The target is a SWIM-type domain-containing protein from the fungal family Cunninghamellaceae, and the sequence used may be a single domain of it. The site is a mostly helical surface, hydrophobic in places and edged by charged residues and loops. The binder is a nanobody of 125 residues, numbered sequentially rather than by an antibody scheme.

Target sequence: MNEQQSESLLNEVLGTIQHSKEMTYDQVRVLHCLLGNTVVEALHLIDTDSVARLECGDQAKRHLYRIQDTVEAPKEKKETQLCFLLPRHCTCGVFLSSVICEQKALVCRHVLAALLFEALQRQQGIITLDEETFAEILYTWNPPTTHRT

Starting nanobody: QVQLQESGGGLVQAGGSLRLSCAASGRTVDDYLMGWFRQAPGKEREFVATIRGFIDYTYYTDSVKGRFTISRDNAKNTVYLQMNSLKPDDTAVYYCAASSLVGGIIYRPESYDYWGQGTQVTVSS

Computed backbone of the complex, before any changes:
């Protein structure tokens, strides 16, 4: 299956989840065949309530996803990643290396978790911010940088 | 539908070990999110551990991490909870639970559709 076919299948499965507002184990099996361990990691983030949708403006027209990543450091440290879905983007290193640079993955676990959050239409984890707070989050977001005091 | 039967509870001294079993009938445990919950007298039912079927992903509440291990045996259609280094605070009725759907929050009892009758675990000091 080539990249276009794989992305089309991913989007089709997401669409069926969005229609039913449920995800079945048959759909998990299809996604796991398509995306491998990325599905396991994304489901962990969903299962542990680690995805938040941050939104602002009329009708929530501006939004992003804040993800507390418990997969890489489950015992000690949790890293926060920011995701967008239009277009699909994540601040994590796997997105840069594997999705963008090497083009070996369709999505990272964070983007997939955000996609599943949206497809499941969860109401818990939606956080409404004022415009100033939302802009501050965007302004302070950076890719990995050198140390600065 | 799936039916769940717990076994393996009992009385044990602090620092001891027990293994709980949850035998499933009707459907394979491979098709469910399987979990263990516990309820002490006068308290709400609380999450202990979960395992997601065919992908074997596990998750534990903080108070049992490193002491408890959830596992499954598909040939016996059974889920286990190995409990080591038991403390008096672990005393409770332990319930096996299952959900056929994905998308609920795994540590909330409302996410699970099927429940066993429970097995008593008592840890003496």

In the starting design, CDR1 meets target Y25 and R29. CDR2 lies across the helices, with binder F54 against target Y25, V28, R29 and H32, while CDR3 reaches from target E22 and M23 to D47, T48, D49 and R122. All structures and effects described here are computational predictions, which real binding may not follow. Each candidate carries one change to the current lead, initially the starting design, and is compared with it.

The first candidate is Y57→F in CDR2, where the tyrosine rests on target V40 and H44 and hydrogen-bonds to H44. The calculation disfavors the change. No reliable binding pose emerges, so new contacts cannot be assigned. Phenylalanine lacks only the hydroxyl, which suggests that an aromatic ring here fits poorly without that polar anchor.

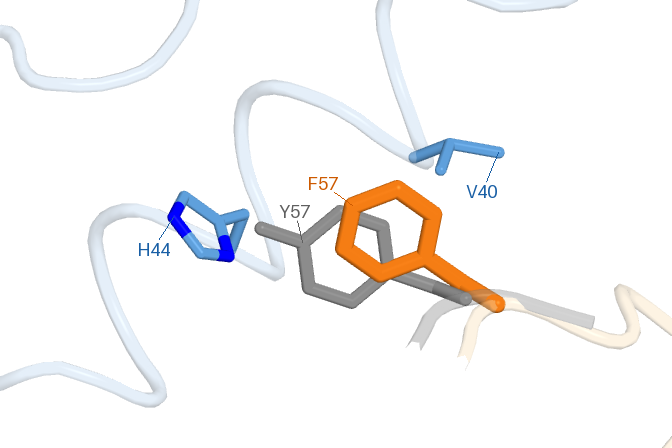
Y57→F beside target V40 and H44, with the old side chain gray, the new one orange and target residues blue. Only one of the repeated predictions is pictured each time, with dashes for its possible hydrogen bonds; the description keeps to bonds found in a majority of the models.

R52→Y replaces a CDR2 arginine that forms a salt bridge with target D47 and both lies against and hydrogen-bonds to target Y25. Predicted affinity is lower, and the nanobody's placement becomes uncertain. Tyrosine cannot pair its way into a salt bridge with the aspartate, a likely cause of the loss.

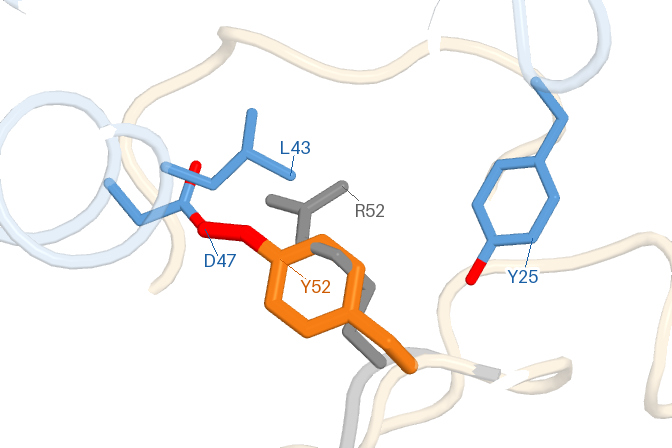
R52→Y with target Y25, L43 and D47.

In CDR3, Y107→E puts an acid in place of a ring that leans on target T48. Computed binding is essentially unchanged. The glutamate finds no lasting partner, while binder V102 gains contact with target V28. The ring's packing on T48 appears dispensable in this design.

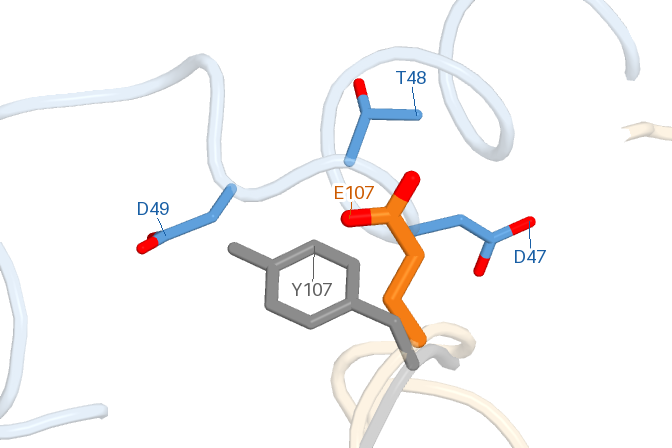
Y107→E near target D47, T48 and D49.

S100→Y enlarges a CDR3 residue that only grazes target Y25. The calculation shows no real preference. The tyrosine merely brushes target T24 and Y25, and binder V102 again reaches target V28. The extra bulk probably lies too far toward the rim to be useful.

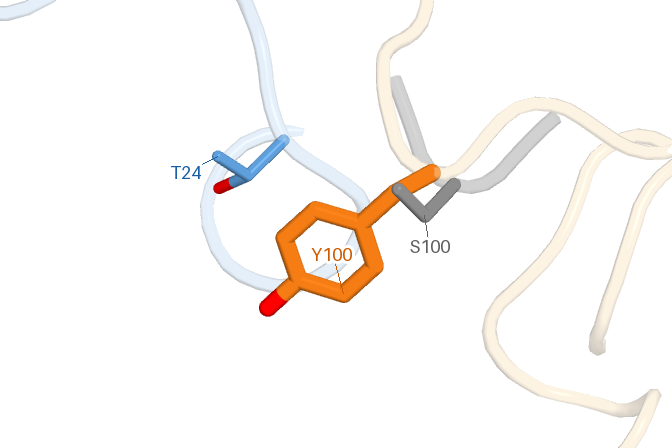
S100→Y next to target T24.

I106→N alters a CDR3 residue that lies against target D47 and shares a main-chain hydrogen bond with it. This is predicted to destabilize the complex severely, and no dependable pose remains. Asparagine could make the same main-chain bond, so the likelier loss is the hydrophobic side chain, which may hold the loop in shape against the target.

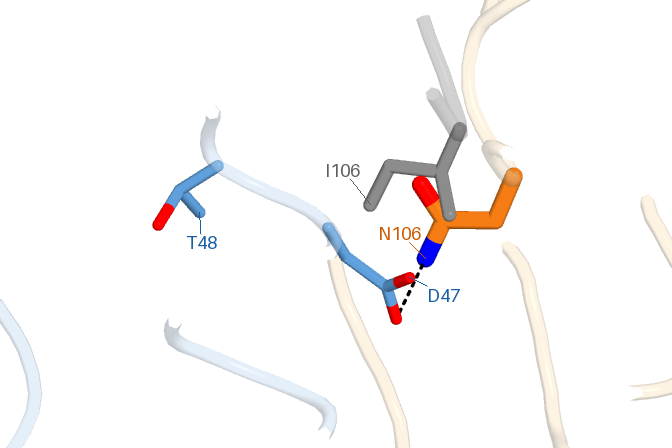
I106→N beside target D47 and T48.

L33→V shortens a CDR1 residue whose contact with target Y25 is a backbone hydrogen bond. Computed binding goes down. The model cannot place the nanobody with confidence, and the contacts leave the result unexplained. Valine may give up some of leucine's bulk without offering a new interaction in return.

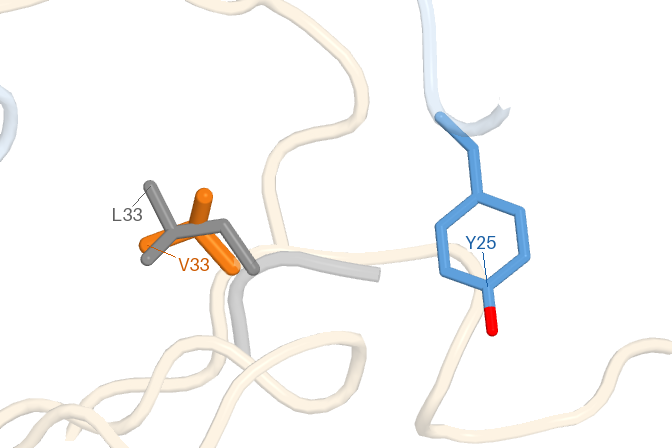
L33→V next to target Y25.

G103→M adds a side chain to a CDR3 glycine whose backbone hydrogen-bonds to target R122. The change is predicted to diminish binding, again with no trustworthy pose. Methionine may lack room here, or the loop may need a backbone conformation that glycine adopts more easily.

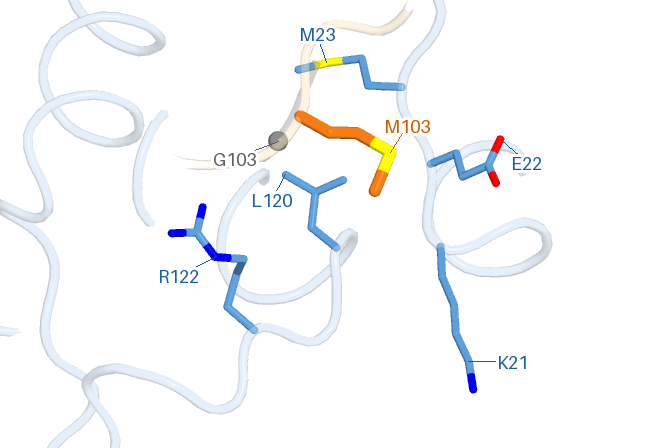
G103→M among target K21, E22, M23, L120 and R122.

The neighboring glycine, which skims target D47 and R122, is replaced in G104→R. Predicted affinity is higher, and this candidate becomes the current lead. The arginine itself makes only a glancing contact with D47. Elsewhere, binder V102 gains target V28 and L43, and binder I105 gains target R122, while binder I55 leaves target H32. The benefit may come from a better seated CDR3, or from positive charge near the site's acidic residues.

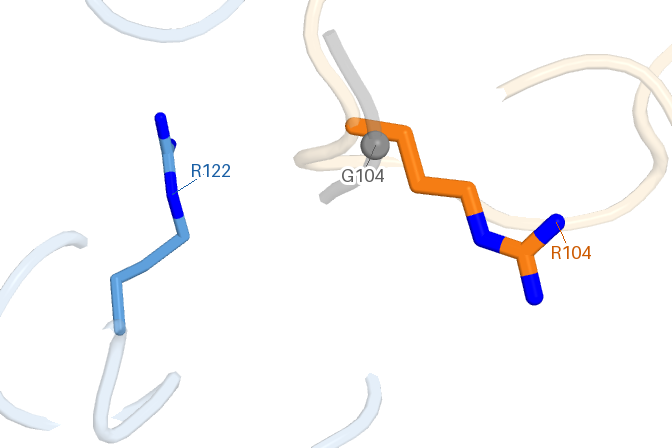
G104→R near target R122.

With R104 in place, Y107→R exchanges the ring on target T48 for a long basic side chain. The calculation disfavors it. The arginine hardly reaches T48 and forms no salt bridge with nearby target D49, though binder R52 picks up target L43. Since glutamate was tolerated in the starting design, an unpaired positive charge may matter more than the missing ring.

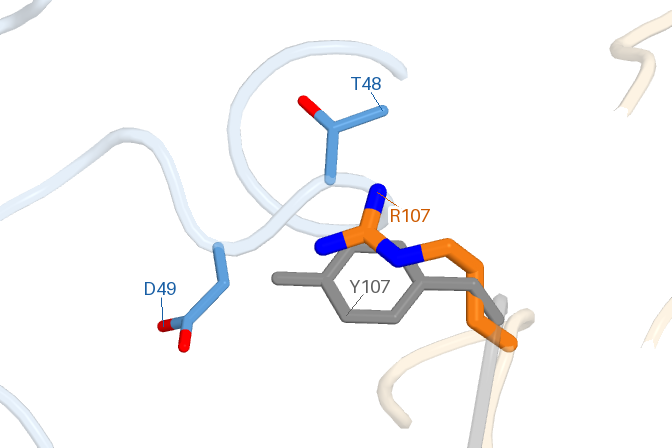
Y107→R beside target T48 and D49.

V102→I adds a carbon to a CDR3 valine that nestles among target M23, Y25, V28 and L43 and shares a main-chain hydrogen bond with M23. Computed binding drops. Isoleucine keeps all of this except the contact with L43, and binder I105 loses target R122. The hollow seems sized for valine, so that a larger residue sits less deeply.

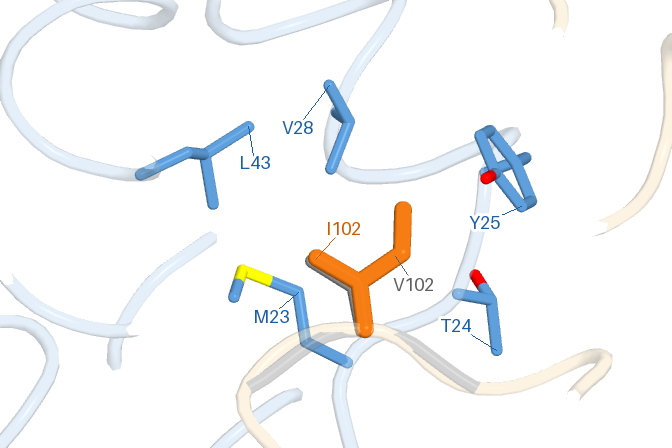
V102→I among target M23, T24, Y25, V28 and L43.

L101→R places a positive charge where a CDR3 leucine lies against target E22. Predicted affinity stays about level. Despite the opposite charges, the arginine holds no stable contact. Binder I55 regains target H32, while binder V102 and I105 lose target L43 and R122, respectively. At an exposed edge, water may compete too well for the glutamate.

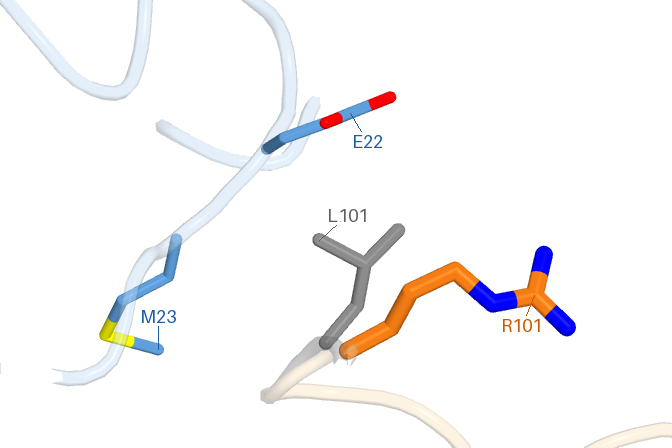
L101→R near target E22 and M23.

Y107→K puts lysine in place of the tyrosine resting on target T48. It is predicted to destabilize the complex. Lysine has no persistent partner, and binder R52 trades packing on target Y25 for L43. Binder I105 loses target R122, and binder I106 loses its main-chain bond to target D47. As with arginine, a basic residue here seems to cost something without engaging the target.

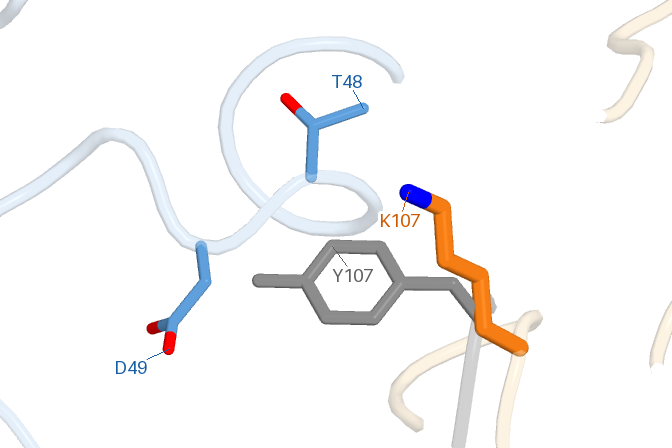
Y107→K beside target T48 and D49.

Y57→L removes both the ring on target V40 and H44 and the hydrogen bond to H44. Computed binding goes up, and the current lead now carries L57 along with R104. Leucine keeps V40 and H44 and also reaches target L43. Binder Y59 now packs against and hydrogen-bonds to target D47, and binder Y32 gains a backbone hydrogen bond to target Y25. Binder I106 loses its main-chain bond to D47, and binder Y107 leaves target T48. A branched aliphatic side chain apparently fits this hydrophobic patch better than either ring, enough to do without the hydroxyl.

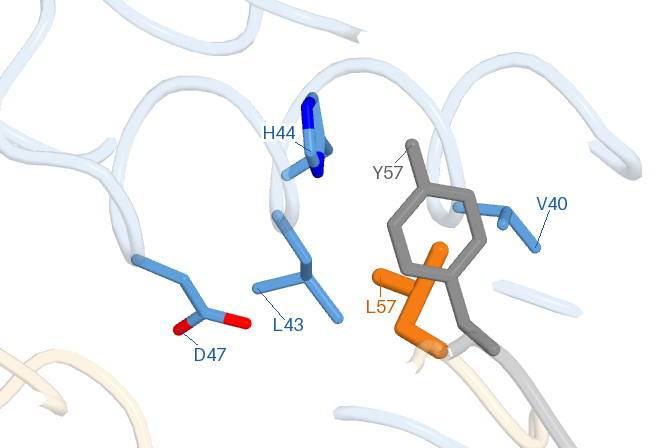
Y57→L with target V40, L43, H44 and D47.

L101→R is tried on this new background, again replacing the leucine against target E22. This time predicted affinity is lower. The arginine only skims target E22 and M23, binder L57 slips off target L43, and binder Y107 loses a hydrogen bond to target D49. In neither setting does the salt bridge form, and here leucine's packing may help keep the wider interface aligned.

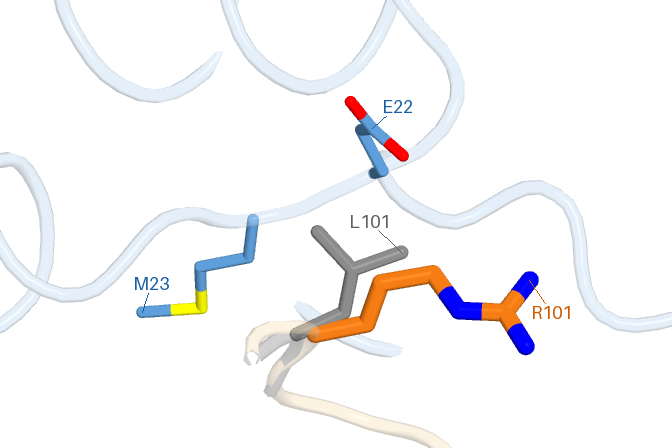
L101→R alongside target E22 and M23.

Y59→S trims a CDR2 tyrosine that covers target D47 and T48 and hydrogen-bonds to D47. The calculation rates the two about equally. Serine makes only faint contact with target H44, but binder I106 recovers its main-chain bond to D47 and binder Y107 settles on T48 and D49. CDR3 seems to compensate for what CDR2 gives up. The current lead keeps Y59.

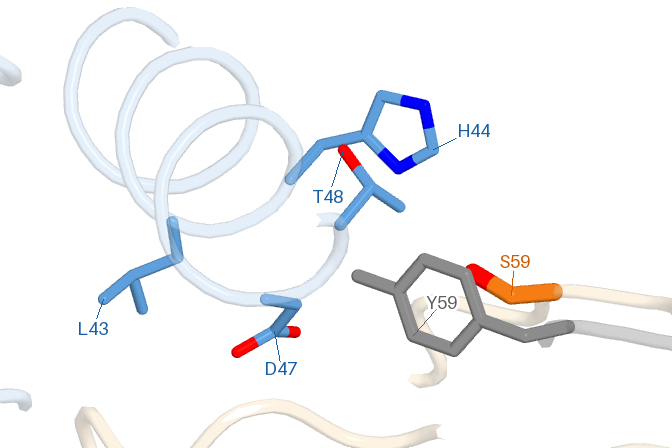
Y59→S near target L43, H44, D47 and T48.

L33→T introduces a small polar residue at the CDR1 position with a backbone hydrogen bond to target Y25. The change is predicted to boost binding and joins L57 and R104 in the current lead. Threonine hydrogen-bonds to Y25 through its side chain, while binder Y32 and R52 let go of that residue. R52 now packs against target D47, and binder R104 forms a salt bridge with target E22. Threonine is close to valine in shape, so the hydroxyl probably explains their opposite outcomes, although they were tested on different backgrounds.

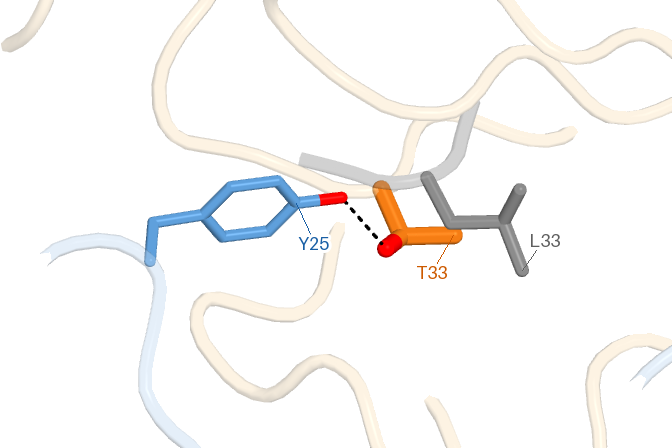
L33→T next to target Y25.

L57→Y restores the original tyrosine where leucine touches target V40, L43 and H44. The reversal is disfavored by the calculation. Tyrosine regains its hydrogen bond to H44 but misses L43. Binder Y59 loses hydrogen bonds to H44 and target D47, and binder R52 no longer packs on D47. Binder T33 adds a backbone bond to target Y25 and binder I55 returns to target H32, evidently without making up the difference. Leucine's fit, and the room it may leave for Y59, again seem to count for more.

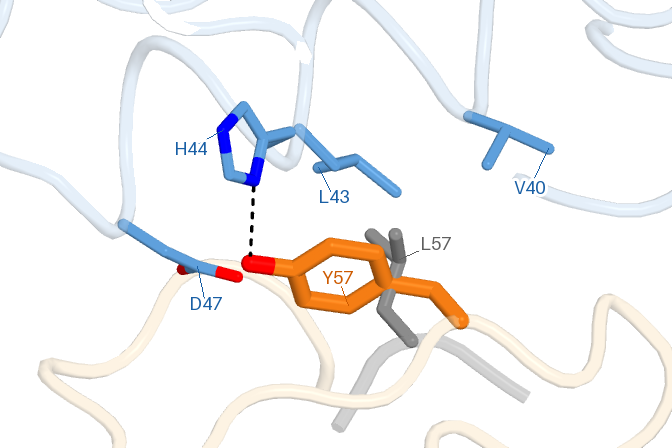
L57→Y with target V40, L43, H44 and D47.

The best design overall combines L33→T, Y57→L and G104→R. Its predicted affinity is far higher than that of the starting nanobody, and its interface is modelled with confidence.

Final nanobody: QVQLQESGGGLVQAGGSLRLSCAASGRTVDDYTMGWFRQAPGKEREFVATIRGFIDLTYYTDSVKGRFTISRDNAKNTVYLQMNSLKPDDTAVYYCAASSLVGRIIYRPESYDYWGQGTQVTVSS

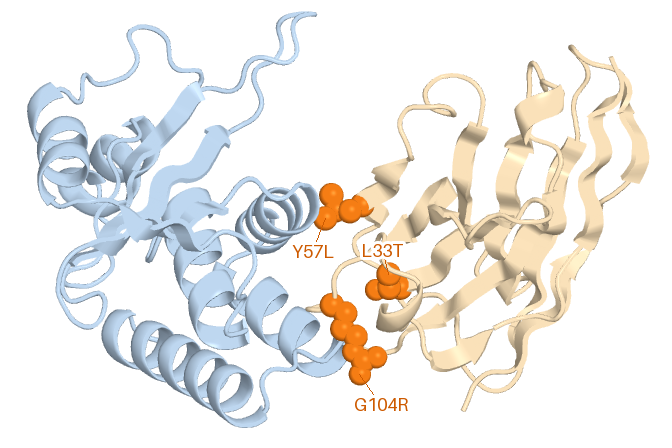
The whole final complex, with the target pale blue, the binder pale orange and the side chains that differ from the start as orange spheres.

The predictions favor a binder that covers this target's hydrophobic surface with closely fitting side chains. Valine at 102 suits the hollow formed by target M23, Y25, V28 and L43, and leucine at 57 suits target V40, L43 and H44. Isoleucine at 106, against target D47, is the residue whose replacement costs most. Binder F54 also spans the helical surface, although it is never varied.

Around this core, the calculation prefers polar groups with definite partners: threonine at 33 for target Y25, arginine at 52 for target D47, and arginine at 104, which in the final design pairs with target E22. Glycine at 103 keeps a backbone bond to target R122, and the unchanged binder D30 and D31 pair with target R29. Positions 59 and 100 appear more forgiving, each accepting serine or tyrosine.

The changes to avoid, by these predictions, are extra bulk at 102 or 103, an aromatic ring at 52 or 57, valine at 33 and a polar residue such as asparagine at 106. Arginine at 101 and either arginine or lysine at 107 are also best left out, since a nearby acid on the target does not ensure that a salt bridge forms.